The target is a methyltransferase domain protein with this sequence: MIKSDADILDVCCGGRMFWFADRDDTVYMDVRDEDILLCDGRTYSVRPDIVADFREIPFPDSSFSMVVFDPPHLTRGAGWQVAKYGRLGKNWREDLRRGFGECMRVLRDGGFLVFKWSECQVPLKRISPLFPCEPMFGQRHGCKGSVWMVFRKEVADEPDS

The starting design is a 90-residue minibinder: SDEDEEDVANIDEQLRDLARDPSSADIIQAAIDILVALARLRRRADARGRDSPEGRRRLRAAIDVQGSRLAALIQRALADDNDPFWRRYR

Predicted starting complex, target first:
């Protein structure tokens, strides 16, 4: 298991589009480590700090105060969109269940999981049974069915006095 | 520390500002900004070289309270004004 002093894990960082700028307090993870030449001649770079699969996150329990989980949202198809964003496999329900479990495992008590999804192929209501707990809040964002949600990991009472 | 106390106060001010204008188009960004500030403060609370275990516990408790306040405030603010989809989770 890797140890880190960072506050935040971005589990499927992609081109790091979730953030306004690269952050020193964040570990960027993705299963990919590559450059993709887009059809307009620009390069889309996936260059994580750690190459790993969200189904088996290589950090100890309770490592981060915040985890961002923006997994691939496509379950079918091929071509340029799949090349840029990735695709979930045939067993995507179980893959996402494992992903949520791993995100919550590496999250500290009282920490926040930020989950982002796009409903272009799979509506959120098919994802919600996989949620690790009741979300704190969420909102549709943008015109293409993008949704994000925040979950808080329960704080265990500590008998320390 | 003075830095920790200033950050707690800044987060309290951000929460108060959000409470005054919950229908802002930027409420998602405000929530993300507060979450990031809480994450940074939590890391410092957990860091080695803190003055005392009790001071660490108090700071962690303050962070947890602010996170719960954010959750309640945002959920209330979004329930009626932004997206009826959200109501399925209350």

The site centres on target strands bearing the hydrophobic residues F112, F137, W148 and V150, with charged residues such as D7, R23 and R108 around them. The binder meets it with its second and third helices and its C-terminal loop. Every structure and effect described here is a computed prediction, not a measurement.

## Mutant 1: position 46

D to Y at position 46, in helix 2, ranks worse than the start, which remains the current lead. The aspartate forms a salt bridge with target R108 that a neutral tyrosine cannot replace. That may explain the drop, though the mutant cannot be placed reliably on the target.

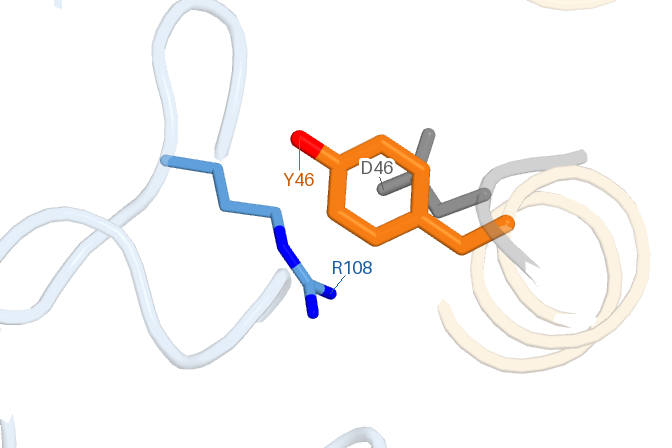
D to Y at position 46 near target R108, with the mutant overlaid on the earlier pose (old side chain gray, new one orange, target residues blue). These views use one predicted model apiece and draw its polar contacts as dashes; only those that persist from model to model count as bonds in the text.

## Mutant 2: position 28

I to R at position 28, in helix 2, ranks far better and becomes the current lead. Isoleucine lies against target Q139 and W148, while arginine keeps W148 and exchanges Q139 for F18. A longer side chain with a polar tip may suit this spot, covering aromatic surface with its stem while its end stays hydrated.

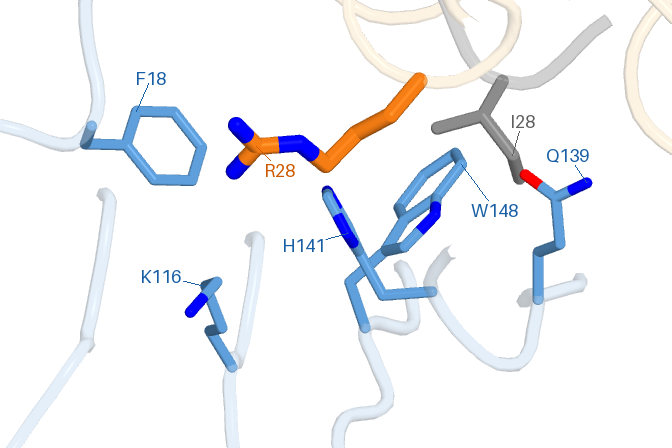
I to R at position 28, with target F18, K116, Q139 and W148.

## Mutant 3: position 32

With I to A at position 32, a turn along helix 2, the design ranks far worse. The isoleucine rests on target F18, and the alanine mutant has no dependable pose. A lone methyl group probably leaves too much hydrophobic space unfilled.

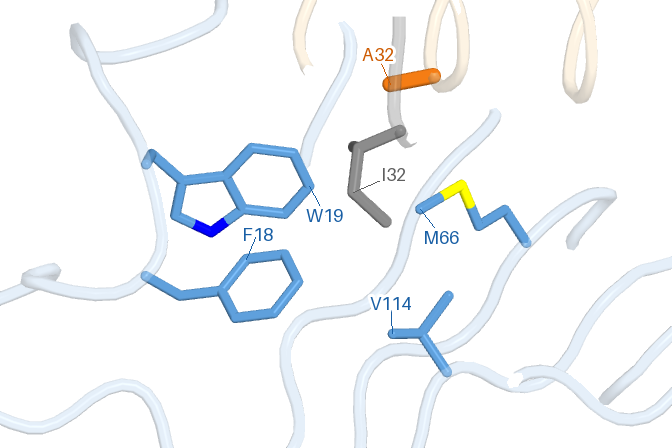
I to A at position 32, with target F18, W19, M66 and V114.

## Mutant 4: position 74

I to L at position 74, in helix 3, leaves the ranking about the same and is not kept. Both isomers contact target F137, so either shape seems acceptable. The binder's loop adds contacts with target L124, P135 and R140, without evident benefit.

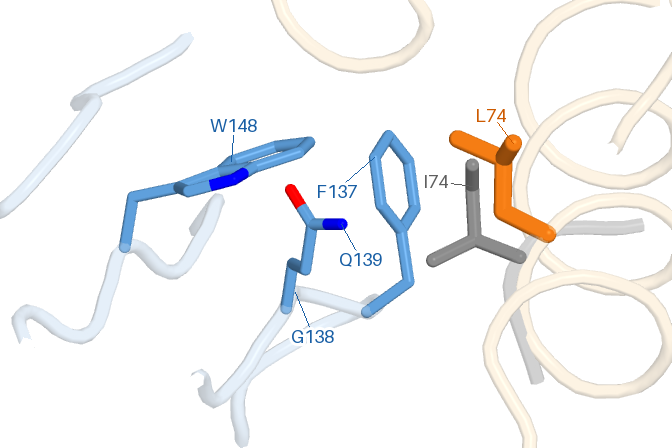
I to L at position 74, beside target F137, G138, Q139 and W148.

## Mutant 5: position 87

R to A at position 87, in the C-terminal loop, ranks better and is carried forward. Neither residue touches the target consistently, so the effect is presumably indirect. Binder F85 gains a contact with target P135, and binder R42 with target G110, suggesting that the binder settles a little differently.

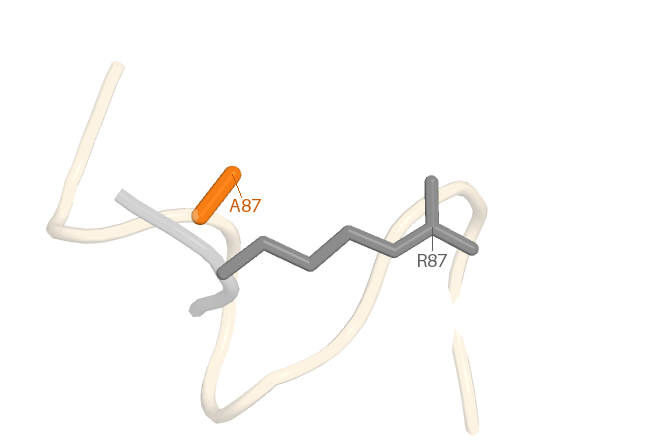
R to A at position 87, with no target residue near enough to draw.

## Mutant 6: position 43

R to Y at position 43, in helix 2, ranks far worse than the current lead. Both side chains lie against target R108, and tyrosine even removes a close pairing of positive charges, so the local contacts do not explain the result. The loss of a salt bridge between binder R56 and target E158 may contribute.

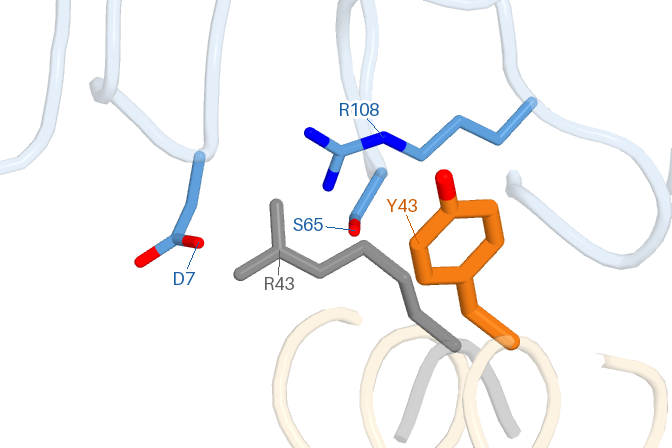
R to Y at position 43, with target D7, S65 and R108.

## Mutant 7: position 86

The loop substitution W to N at position 86 ranks worse. Tryptophan spreads across target L124, G138, Q139, R140, V147 and M149, whereas asparagine only grazes G138 and Q139. A small polar amide apparently cannot stand in for the broad ring. Binder R42 also loses target G110, and binder Y89 loses target S128.

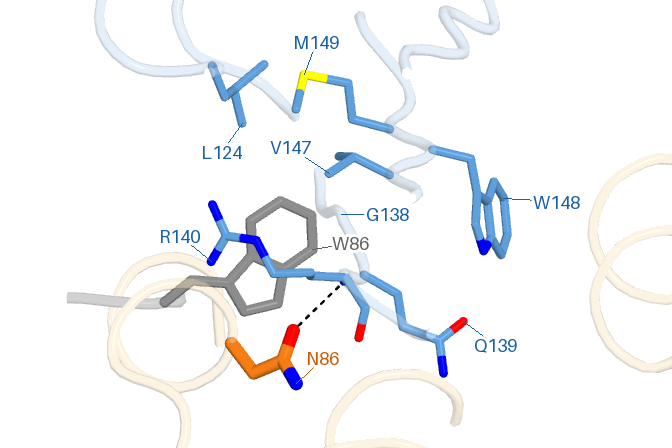
W to N at position 86, among target L124, G138, Q139, R140, V147 and M149.

## Mutant 8: position 71

After A to L at position 71, in helix 3, the design ranks far worse. Alanine sits against target F137, and the leucine mutant's placement is uncertain. The helix may lie too close to the target here to admit a larger side chain easily.

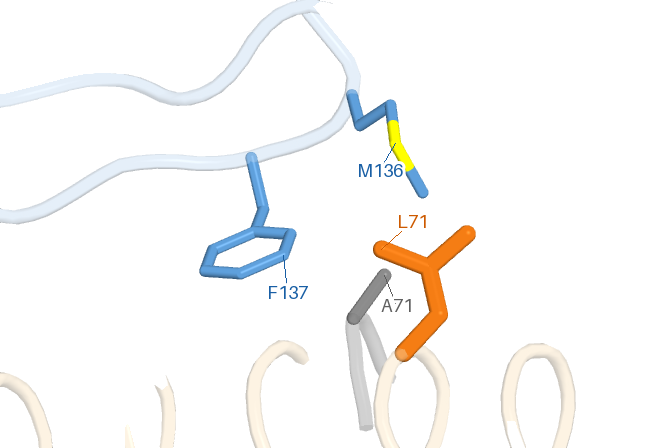
A to L at position 71, beside target M136 and F137.

## Mutant 9: position 42

R to L at position 42, in helix 2, ranks better and joins R28 and A87 in the current lead. Arginine touches target G110 and V155 but brings its charge near target R152. Leucine lies on target S65 and G110, plausibly preserving the packing without the repulsion.

Neighbouring contacts shift too. Binder I32 reaches target V114, and binder R43 moves its packing from target R108 to D5. Binder A39 leaves target F112 and gains a backbone hydrogen bond to target S65, while binder R28 lets go of target F18.

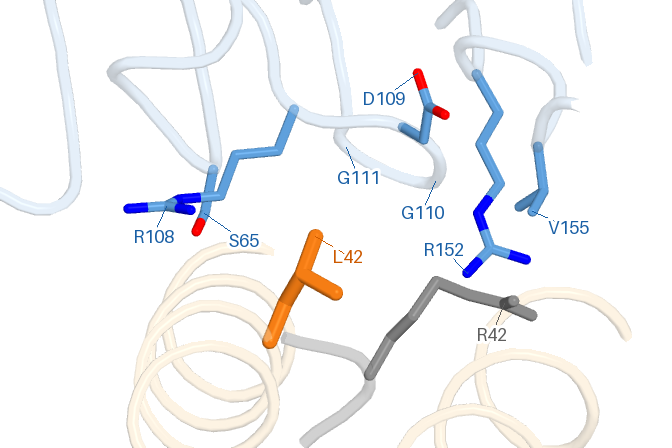
R to L at position 42, with target S65, G110, R152 and V155.

## Mutant 10: position 71

A to F at position 71 ranks worse. The ring touches target M136 and F137, as alanine does in the current lead. Elsewhere, binder Y89 gains target L124, but binder A31, L35 and F85 lose target W148, F137 and P135, respectively. Together with the leucine result, this suggests that bulk here disturbs how the binder sits.

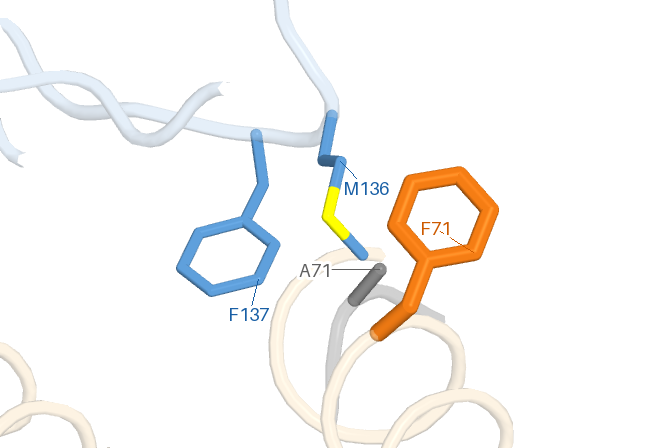
A to F at position 71, beside target M136 and F137.

## Mutant 11: position 89

Y to F at position 89, in the loop, ranks about level with the current lead, which keeps its tyrosine. Tyrosine contacts target S128 and P135, and phenylalanine contacts target L124, S128, F131 and M149. Binder R88 also gains a salt bridge with target E134. The hydroxyl appears dispensable, and the extra contacts bring no clear advantage.

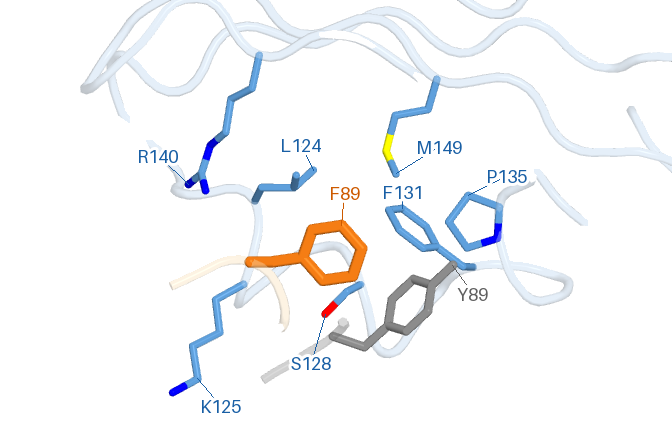
Y to F at position 89, with the old binder overlaid on the new pose near target L124, S128, F131, P135 and M149.

## Mutant 12: position 28

The ranking hardly moves with R to E at position 28, so arginine stays. Both residues lie on target W148, and glutamate turns a like-charge approach to target K116 into a salt bridge. Binder D83 also pairs with target R140, but binder I32 loses target M66 and binder F85 loses target P135 and F137. These changes may cancel, and either charge seems workable here.

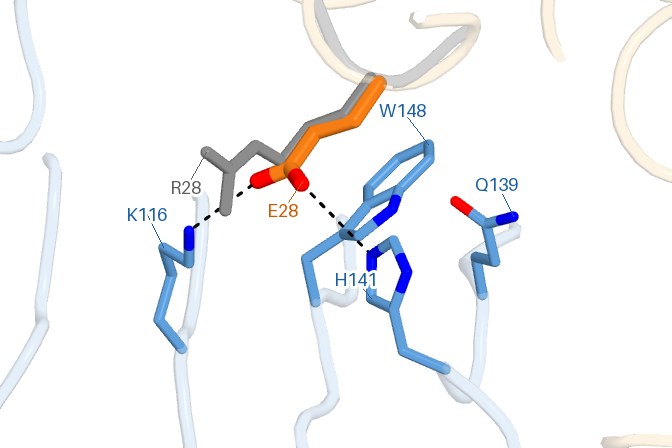
R to E at position 28, with target K116, Q139, H141 and W148.

## Mutant 13: position 35

L to V at position 35, in helix 2, ranks about the same and is not adopted. Leucine touches target M66, F112, F137 and V150, and the shorter valine reaches only the first two. Binder I32 loses target M66, and binder F85 trades target P135 and F137 for L124. The position seems to tolerate a smaller hydrophobic residue.

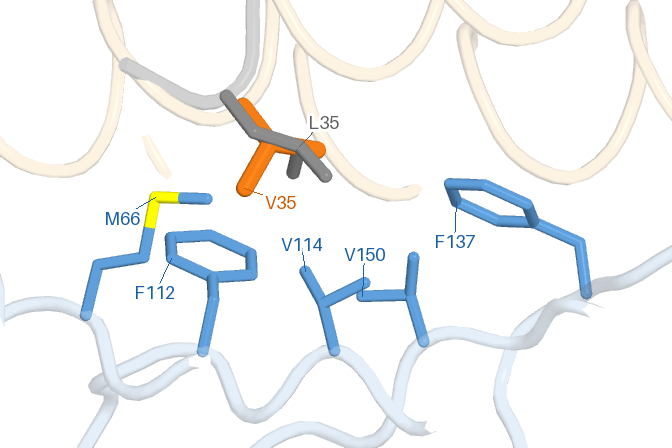
L to V at position 35, among target M66, F112, F137 and V150.

## Mutant 14: position 70

L to I at position 70, in helix 3, ranks far worse. Both residues contact target F137, and the only loss is between binder A31 and target W148, which hardly accounts for so large a drop. Isoleucine branches next to the backbone and may fit this helix less well.

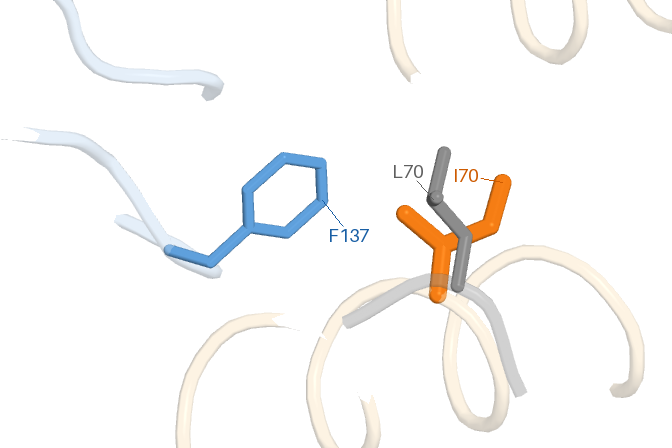
L to I at position 70, beside target F137.

## Mutant 15: position 36

The mutant with V to E at position 36, in helix 2, ranks worse. Glutamate keeps valine's contacts with target I8, R23 and M66, adds F20 and forms a salt bridge with R23. The cost of placing a charge among hydrophobic residues may outweigh that pairing. Binder A71 also loses target M136.

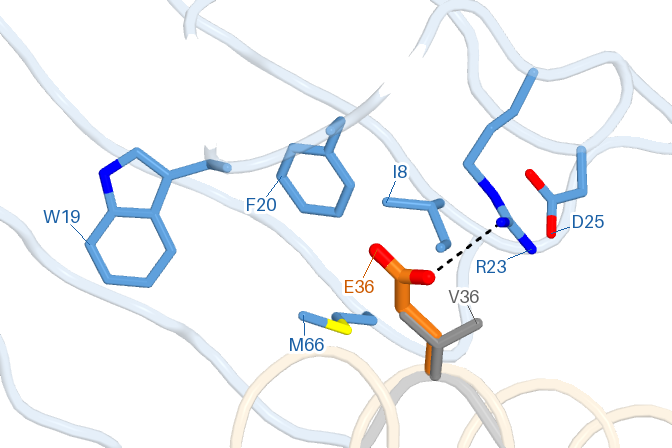
V to E at position 36, with target I8, F20, R23 and M66.

## Mutant 16: position 39

A to R at position 39, in helix 2, ranks far worse. Alanine nestles against target S65 and hydrogen-bonds to it through the binder's backbone. The mutant gives no trustworthy pose, perhaps because such a close approach leaves no room for arginine.

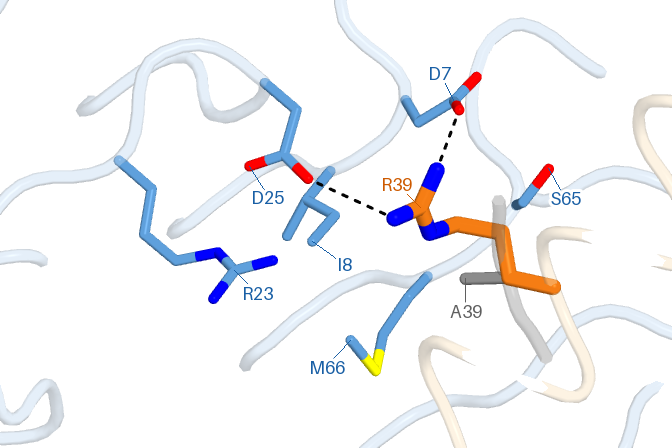
A to R at position 39, with target D7, R23, D25, S65 and M66.

## Mutant 17: position 39

With A to I at position 39, the design again ranks far worse. Isoleucine touches target S65, M66 and F112 but lacks alanine's backbone hydrogen bond. Binder R28 gains contacts with target F18 and K116, while binder I32, V36 and L42 lose target M66, I8 and S65, respectively. The added bulk seems to displace the helix.

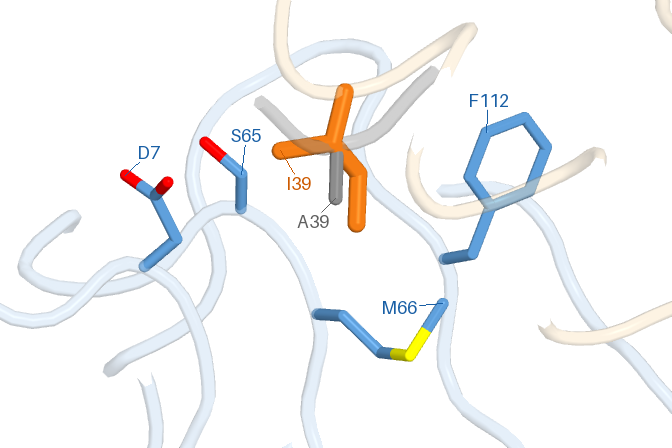
A to I at position 39, with target D7, S65, M66 and F112.

## Mutant 18: position 39

A to N at position 39 also ranks far worse. Asparagine contacts target S65 and F112, and a hydrogen bond to the backbone of S65 replaces the one alanine makes. Binder R28 and I63 pick up target F18 and R152, but binder A31, I32 and V36 lose target W148, V114 and I8. Charged, hydrophobic and polar replacements all fare badly, so size is the likely constraint.

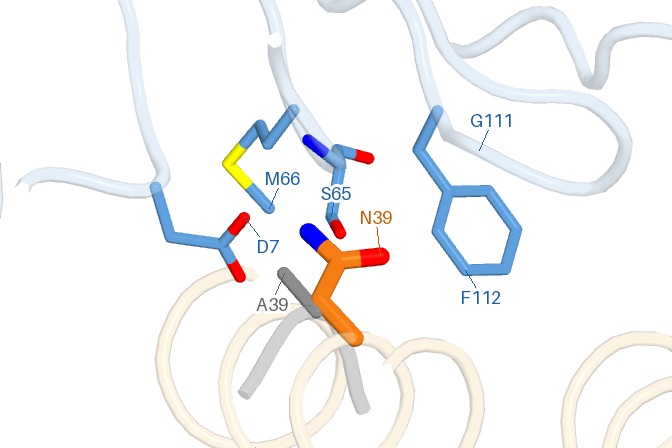
A to N at position 39, with target S65, M66, G111 and F112.

## The final design

The best design is mutant 9, which ranks far better than the start and has a confidently predicted interface. It combines I to R at position 28, R to L at position 42 and R to A at position 87.

Its sequence is: SDEDEEDVANIDEQLRDLARDPSSADIRQAAIDILVALARLLRRADARGRDSPEGRRRLRAAIDVQGSRLAALIQRALADDNDPFWARYR

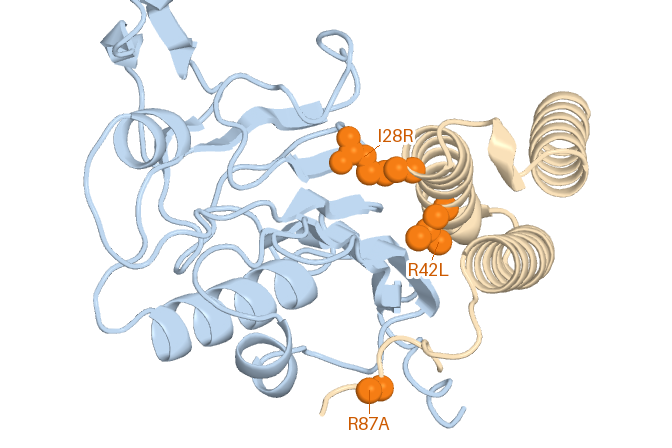
The whole final complex, with the target pale blue, the binder pale orange and the side chains that differ from the start as orange spheres.

## What this target wants

The predictions favor a hydrophobic face on binder helix 2, built from I32, L35, V36, L38 and L42. Position 32 needs more than alanine, position 35 accepts valine, and position 36 prefers valine to glutamate. At position 42, near target R152, leucine is favored over a positive charge. Position 28 does well with a long, polar-tipped residue of either charge. Binder R43 and D46 are best retained, forming salt bridges in the final model with target D5 and D7 and with target R108, respectively.

On helix 3, binder L70, A71 and I74 gather around target F137. Position 74 takes leucine or isoleucine, but position 70 strongly prefers leucine. In the binder's loop, the predictions favor tryptophan at 86, alanine over arginine at 87, and either tyrosine or phenylalanine at 89.

The most consistent thing to avoid is bulk at binder positions 39 and 71, where alanine outranks every larger residue tried, even those that touch more of the target.